The target was the RimM N-terminal domain-containing protein from Coprothermobacter: MPKDRICLGRFGKVFGLKGEIYFNLYGSEDILRTTDEFYLENGTLLKVERLGVGPDGRFVVKLLGYDTPESVETFVNQKVYVKGRSGKGDTYTTSELLEMDVIVNGQVVGRVLDLQGTDEAPFLLLDINGELRRAPFTREALSIDRVKKTITVSSEGFLV

The starting design was a 64-residue minibinder: NNEDEQLKYFKYMVSELAKLYKKEKNPEKKEEYKKQLFELKKYAEKKGEKYKEFVDKTMKEVGI

The site lay near the target's C terminus, where F123, P136, F158 and the terminal V160 offered nonpolar surface beside the polar Q116, T118 and R134. The binder's first helix ran across it from Q6 to L20, while its second helix contributed L40, hydrogen bonds from E32 and Q36, and a salt bridge from E39 to the target's R134. All structures and binding effects described here were computed, not measured. Each design carried one binder mutation and was compared with the incumbent, the best design up to that point.

Y43F, in the second helix, was predicted to be advantageous. The tyrosine had only grazed the target's R133, L159 and V160, whereas the phenylalanine settled against V160. Removing the hydroxyl probably let the ring sit more comfortably beside this nonpolar side chain. The design became the incumbent.

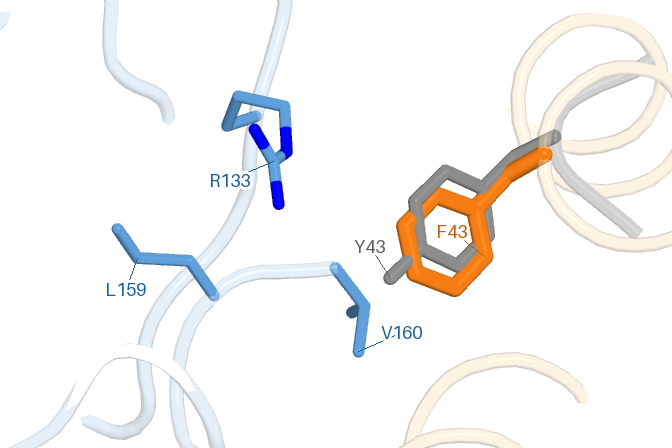
Y43F, with the old side chain in gray, the new one in orange and target residues R133, L159 and V160 in blue. The close-ups each come from a single predicted structure, whose polar contacts are dashed; the text follows the consensus of the predictions, so the two can differ.

Q6N, in the first helix, was expected to hurt and was not kept. The glutamine had rested on the target's G157 and hydrogen-bonded to the backbone of L159, but the asparagine merely brushed F158. The same amide on a shorter side chain apparently could not reach. The binder's E16 gained contacts, while its Q36 lost a hydrogen bond to the target's Q116.

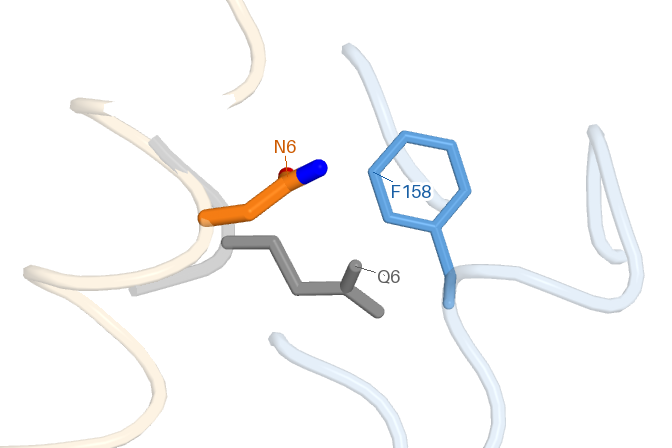
Q6N near target F158, with the old binder overlaid on the new pose.

L20I was predicted to be damaging, so the leucine stayed. Both isomers lay against the target's G117 and F123 at this first-helix position, and the binder's E16 even gained a hydrogen bond to target T118. The contacts did not explain the result, although a β-branched residue generally suits a helix less well than leucine.

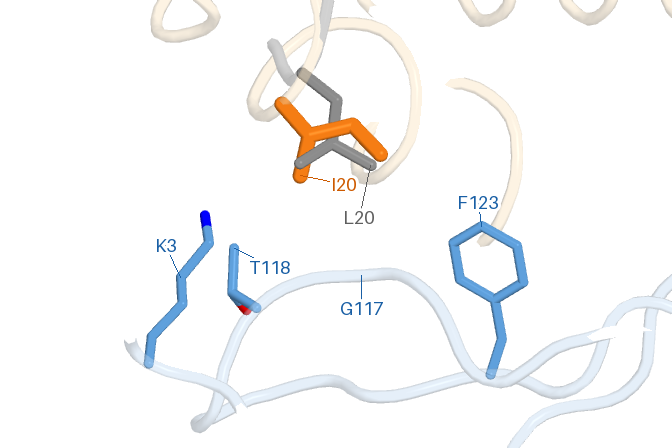
L20I with target G117, T118 and F123.

Y9A was expected to help, and it joined F43 in the incumbent. Alanine still met the target's P136 and F158, as the much larger tyrosine had. Nearby in the first helix, E5 now reached the target's S155 and F158, and Q6 formed a backbone-to-backbone hydrogen bond with target G157. A small side chain may have allowed this end of the helix to approach more closely.

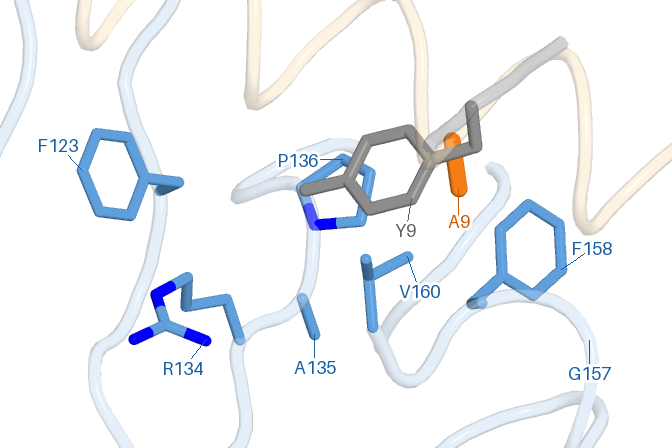
Y9A with target residues including P136, G157 and F158.

For Y33E, in the second helix, the prediction was strongly damaging. The tyrosine had made only marginal contact with the target's Q116, and the glutamate made no consistent contact with the target. The binder's L40 also lost touch with target R134. So large an effect from so peripheral a residue suggested that the ring supported the binder's own structure. Y33 was retained.

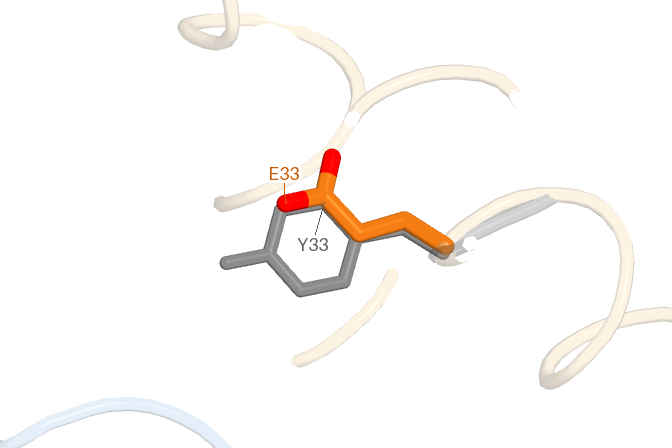
Y33E, with the old binder overlaid on the new pose and no target residue near enough to be drawn.

L40A was expected to hurt severely and was discarded. The leucine had extended from the second helix to the target's R134 and V160. With alanine, the binder could not be placed on the target reliably, so its contacts were unknown. A methyl group was presumably too small to fill the space between the valine and the arginine's aliphatic stem.

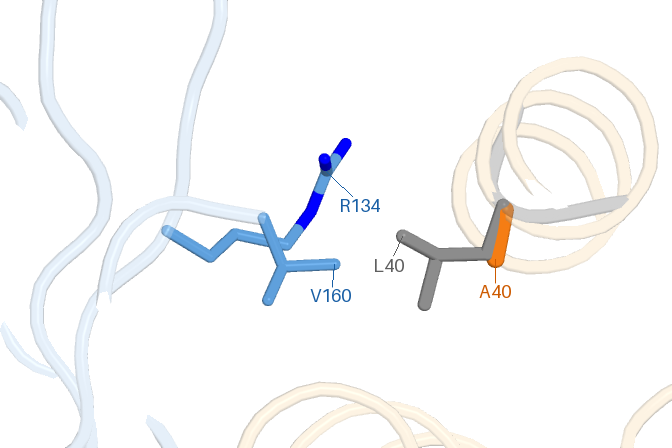
L40A beside target R134 and V160, with the variant overlaid on the earlier design's pose.

M13V, midway along the first helix, was predicted to be advantageous. The methionine had touched the target's F123, R134, A135, P136 and V160. Valine kept F123, R134 and V160, and the backbone hydrogen bond between binder Q6 and target G157 disappeared. The gain therefore did not come from added contacts; a compact, less flexible side chain may simply have fitted better. The incumbent now carried A9, V13 and F43.

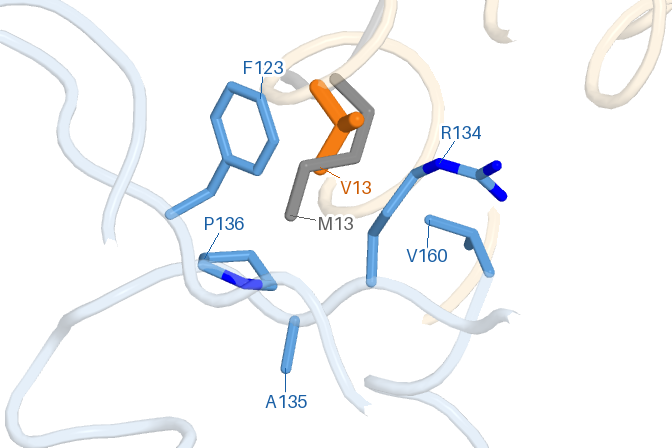
M13V with target F123, R134, A135, P136 and V160.

L40F was predicted to be highly damaging, and it was dropped. Phenylalanine reached the target's R134 and V160 just as leucine had, and the binder's E5 and Q6 gained contacts with target G157. However, binder F10 came away from V160, and binder Q36 lost its hydrogen bond to Q116 and its packing against R134. The bulkier ring seemed to displace its neighbors.

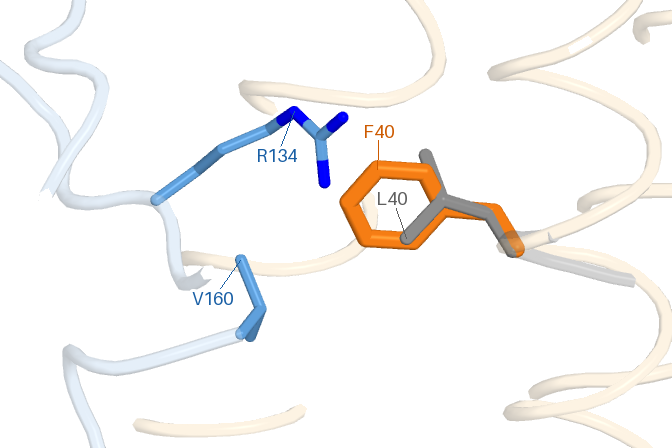
L40F beside target R134 and V160, with the old binder overlaid on the new pose.

A9Q was expected to hurt considerably, leaving alanine in place. Glutamine preserved the contacts with the target's P136 and F158, and the start of the helix gained contacts with G157. Elsewhere, the binder's N2, F10 and Y12 lost interactions with the target's S155, V160 and P122, respectively. A longer, polar side chain probably suited this tight, nonpolar spot poorly and shifted the helix.

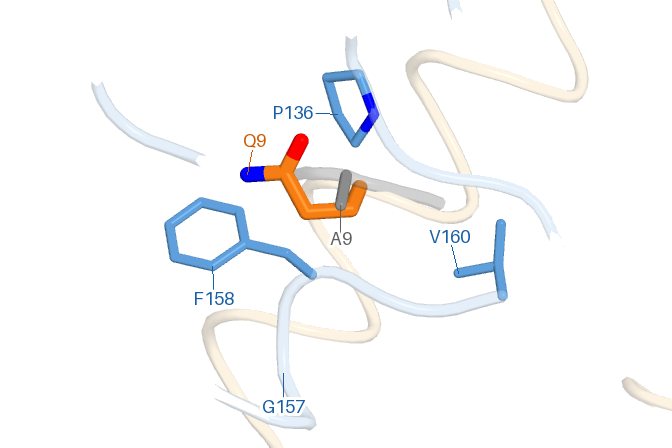
A9Q with target P136, G157, F158 and V160.

With L40H, the predicted effect was severely damaging, and the incumbent stood. Histidine still contacted the target's R134 and V160, but binder F10 lost V160 and binder Q36 lost its hydrogen bond to target Q116, both as with phenylalanine. Together, the variants suggested that position 40 needed leucine's size and aliphatic shape, which neither a methyl group nor a flat ring supplied.

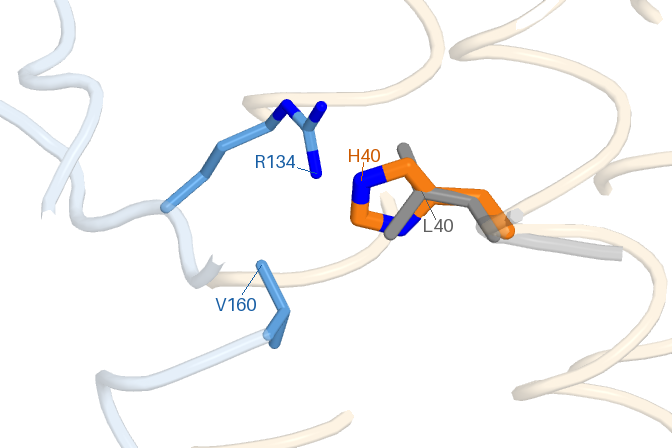
L40H with target R134 and V160.

E16D, in the first helix, was expected to hurt and was not adopted. Like glutamate, aspartate lay against the target's G117, T118, A121 and F123 and hydrogen-bonded to both the side chain and backbone of T118. Binder L20 gained contact with T118, while binder F10 lost V160. The local contacts offered no explanation, though preserving them with a shorter side chain may have pulled the helix out of position.

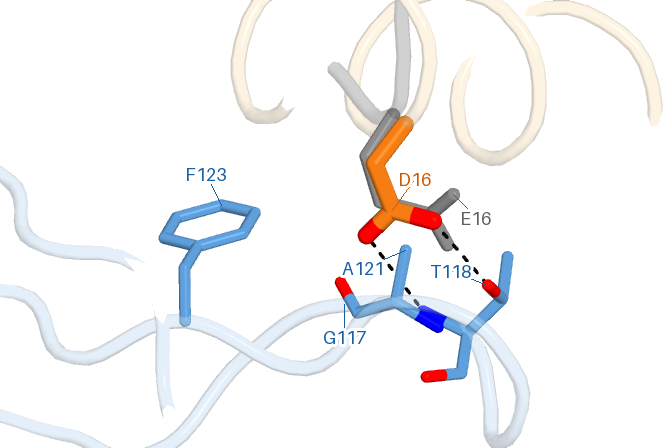
E16D with target G117, T118, A121 and F123.

Y12L was predicted to be very damaging and was set aside. From the first helix, the tyrosine had spanned the target's A121, P122, P136 and T138 and hydrogen-bonded to the backbone of P122. Leucine reached only A121. The hydrogen bonds from binder N2 to target S155 and from binder Q6 to the target's L159 backbone also vanished. Nonpolar character alone was apparently no substitute for the ring and its hydroxyl.

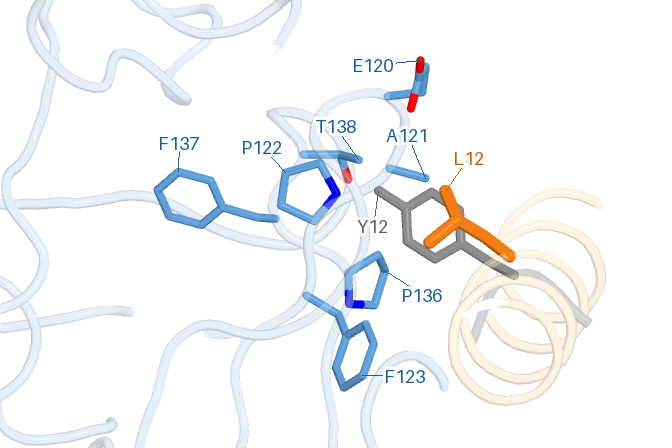
Y12L with target residues including A121, P122, P136 and T138.

N2S was predicted to be tolerated, with essentially no change, and the incumbent kept its asparagine. That residue, at the start of the first helix, had hydrogen-bonded to the target's S155, whereas serine found no regular partner on the target. This bond at the edge of the interface therefore seemed to contribute little.

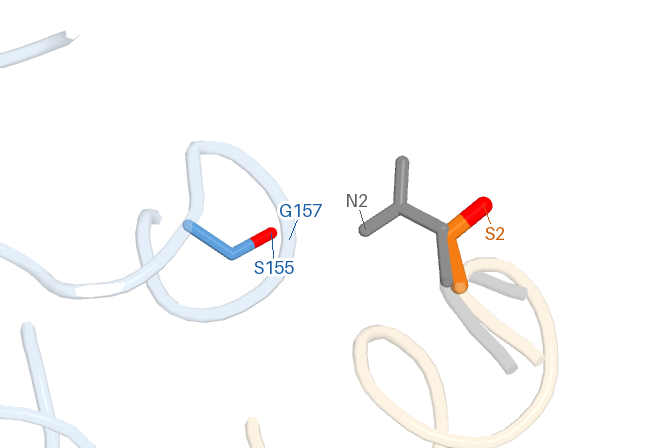
N2S with target S155 and G157.

Y12V was expected to hurt greatly and was not carried forward. Valine only skimmed the target's A121, giving up the tyrosine's broad contact and its hydrogen bond to the P122 backbone. The binder's N2 and Q6 lost their usual hydrogen bonds, though Q6 found target S155 instead. As with leucine, a shorter aliphatic side chain apparently could not cover this patch.

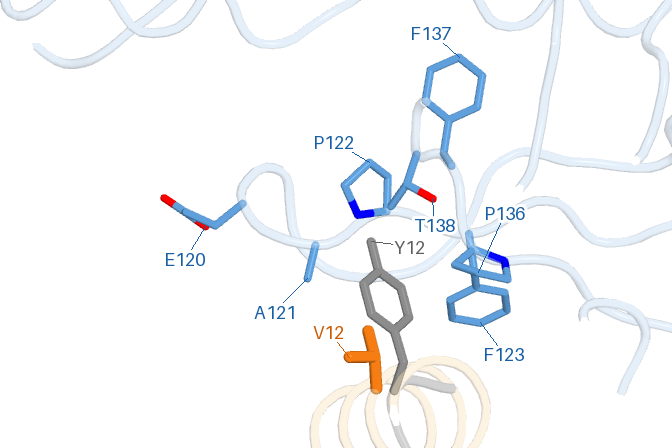
Y12V with target residues including A121, P122, P136 and T138.

The prediction for F43L was damaging, so phenylalanine remained. Leucine scarcely reached the target's V160, against which the ring had rested. The binder's F10 lost V160 too, and its N2 and Q6 lost their hydrogen bonds to the target. Taken with the earlier tyrosine, this suggested that the position needed an aromatic ring's reach without a polar tip.

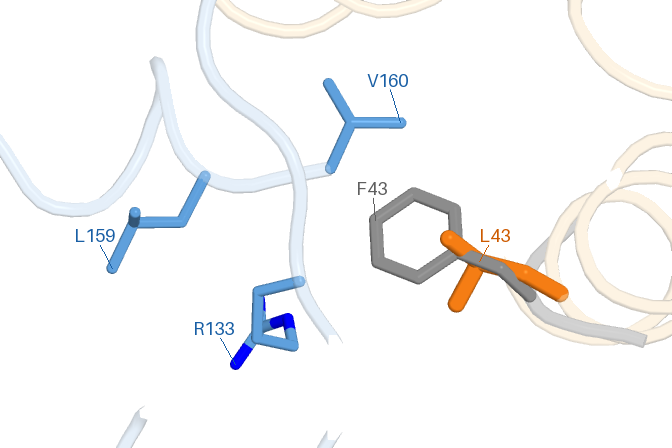
F43L with target R133, L159 and V160.

V13W was predicted to be severely damaging and was rejected. Valine had nestled among the target's F123, R134 and V160, but with tryptophan no dependable bound arrangement emerged. The indole was most likely too large for this central position.

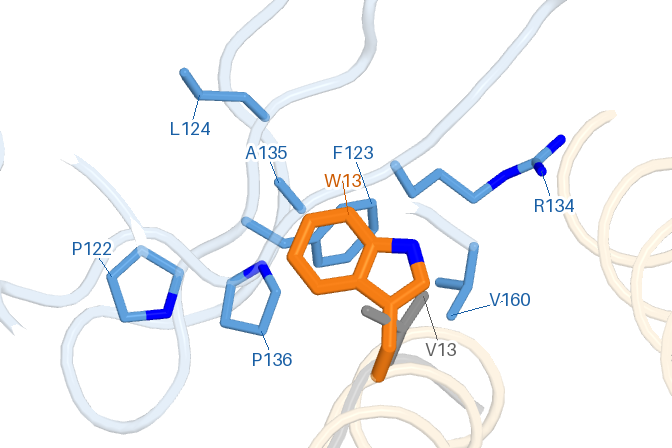
V13W near target F123, R134, P136 and V160, with the variant overlaid on the earlier design's pose.

V13Y was expected to hurt badly, and valine was kept. Tyrosine retained the valine's partners, added the target's A135 and P136, and hydrogen-bonded to the backbone of R134 and F158. The binder's K19 also reached target T118. Yet binder Q6, A9 and F10 lost interactions with the target's L159, P136 and V160, respectively. The ring probably wedged the helix away, consistent with valine outperforming every larger residue tried here.

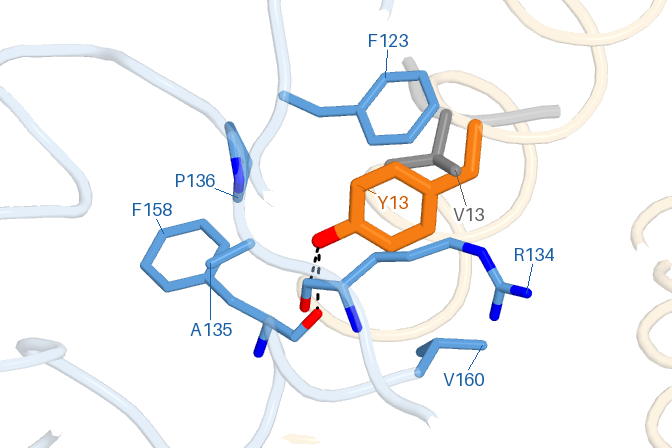
V13Y with target F123, R134, A135, P136, F158 and V160.

A9E was predicted to be strongly damaging and was not retained. Glutamate kept the alanine's contacts with the target's P136 and F158 and added T138, but it brought a negative charge close to target E140. The binder's N2 lost its hydrogen bond, and its Q6 switched from the target's L159 backbone to S155. Repulsion may have contributed, but the neutral glutamine and tyrosine also fared worse than alanine, pointing to size as the common problem.

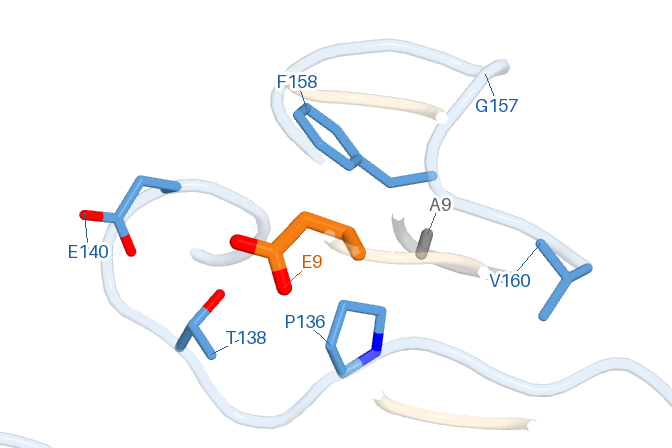
A9E with target residues including P136, T138, E140 and F158.

The best design overall combined Y9A, M13V and Y43F, had a confidently modelled interface, and was predicted to bind far better than the starting design: NNEDEQLKAFKYVVSELAKLYKKEKNPEKKEEYKKQLFELKKFAEKKGEKYKEFVDKTMKEVGI

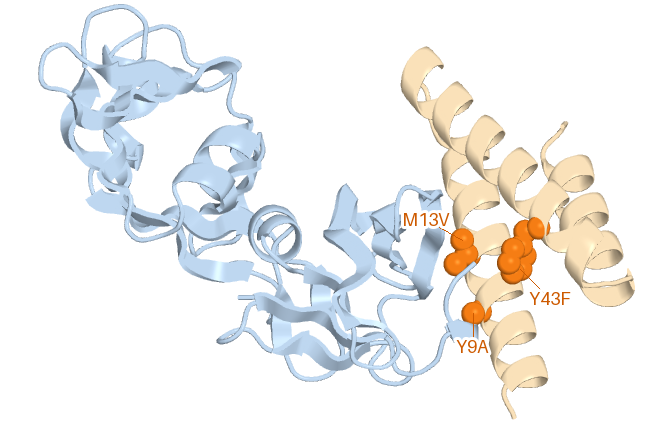
The final complex, with the target in pale blue, the binder in pale orange and the side chains differing from the start as orange spheres.

For this target, the predictions favored small nonpolar residues where the first helix lay against the site: alanine at binder position 9, facing P136 and F158, and valine at 13, facing F123, R134 and V160. Longer reach was favored around them, with tyrosine at 12 covering the target's prolines and bonding to the P122 backbone, glutamine at 6 reaching the L159 backbone, glutamate at 16 meeting T118, and leucine at 20 against F123. In the second helix, leucine at 40 and phenylalanine at 43 were preferred against the target's V160. The binder's F10, L17, Q36 and E39 also contributed contacts in the model but were never varied, and its N2 appeared dispensable.

The predictions argued against bulk at binder positions 9 and 13, an acidic residue near the target's E140, shorter side chains at 6, 12, 16 and 43, isoleucine at 20, and alanine or a ring at 40. They also disfavored replacing the binder's Y33 with glutamate, despite its slight contact with the target. Additional contacts at one position were a poor guide when its neighbors lost theirs.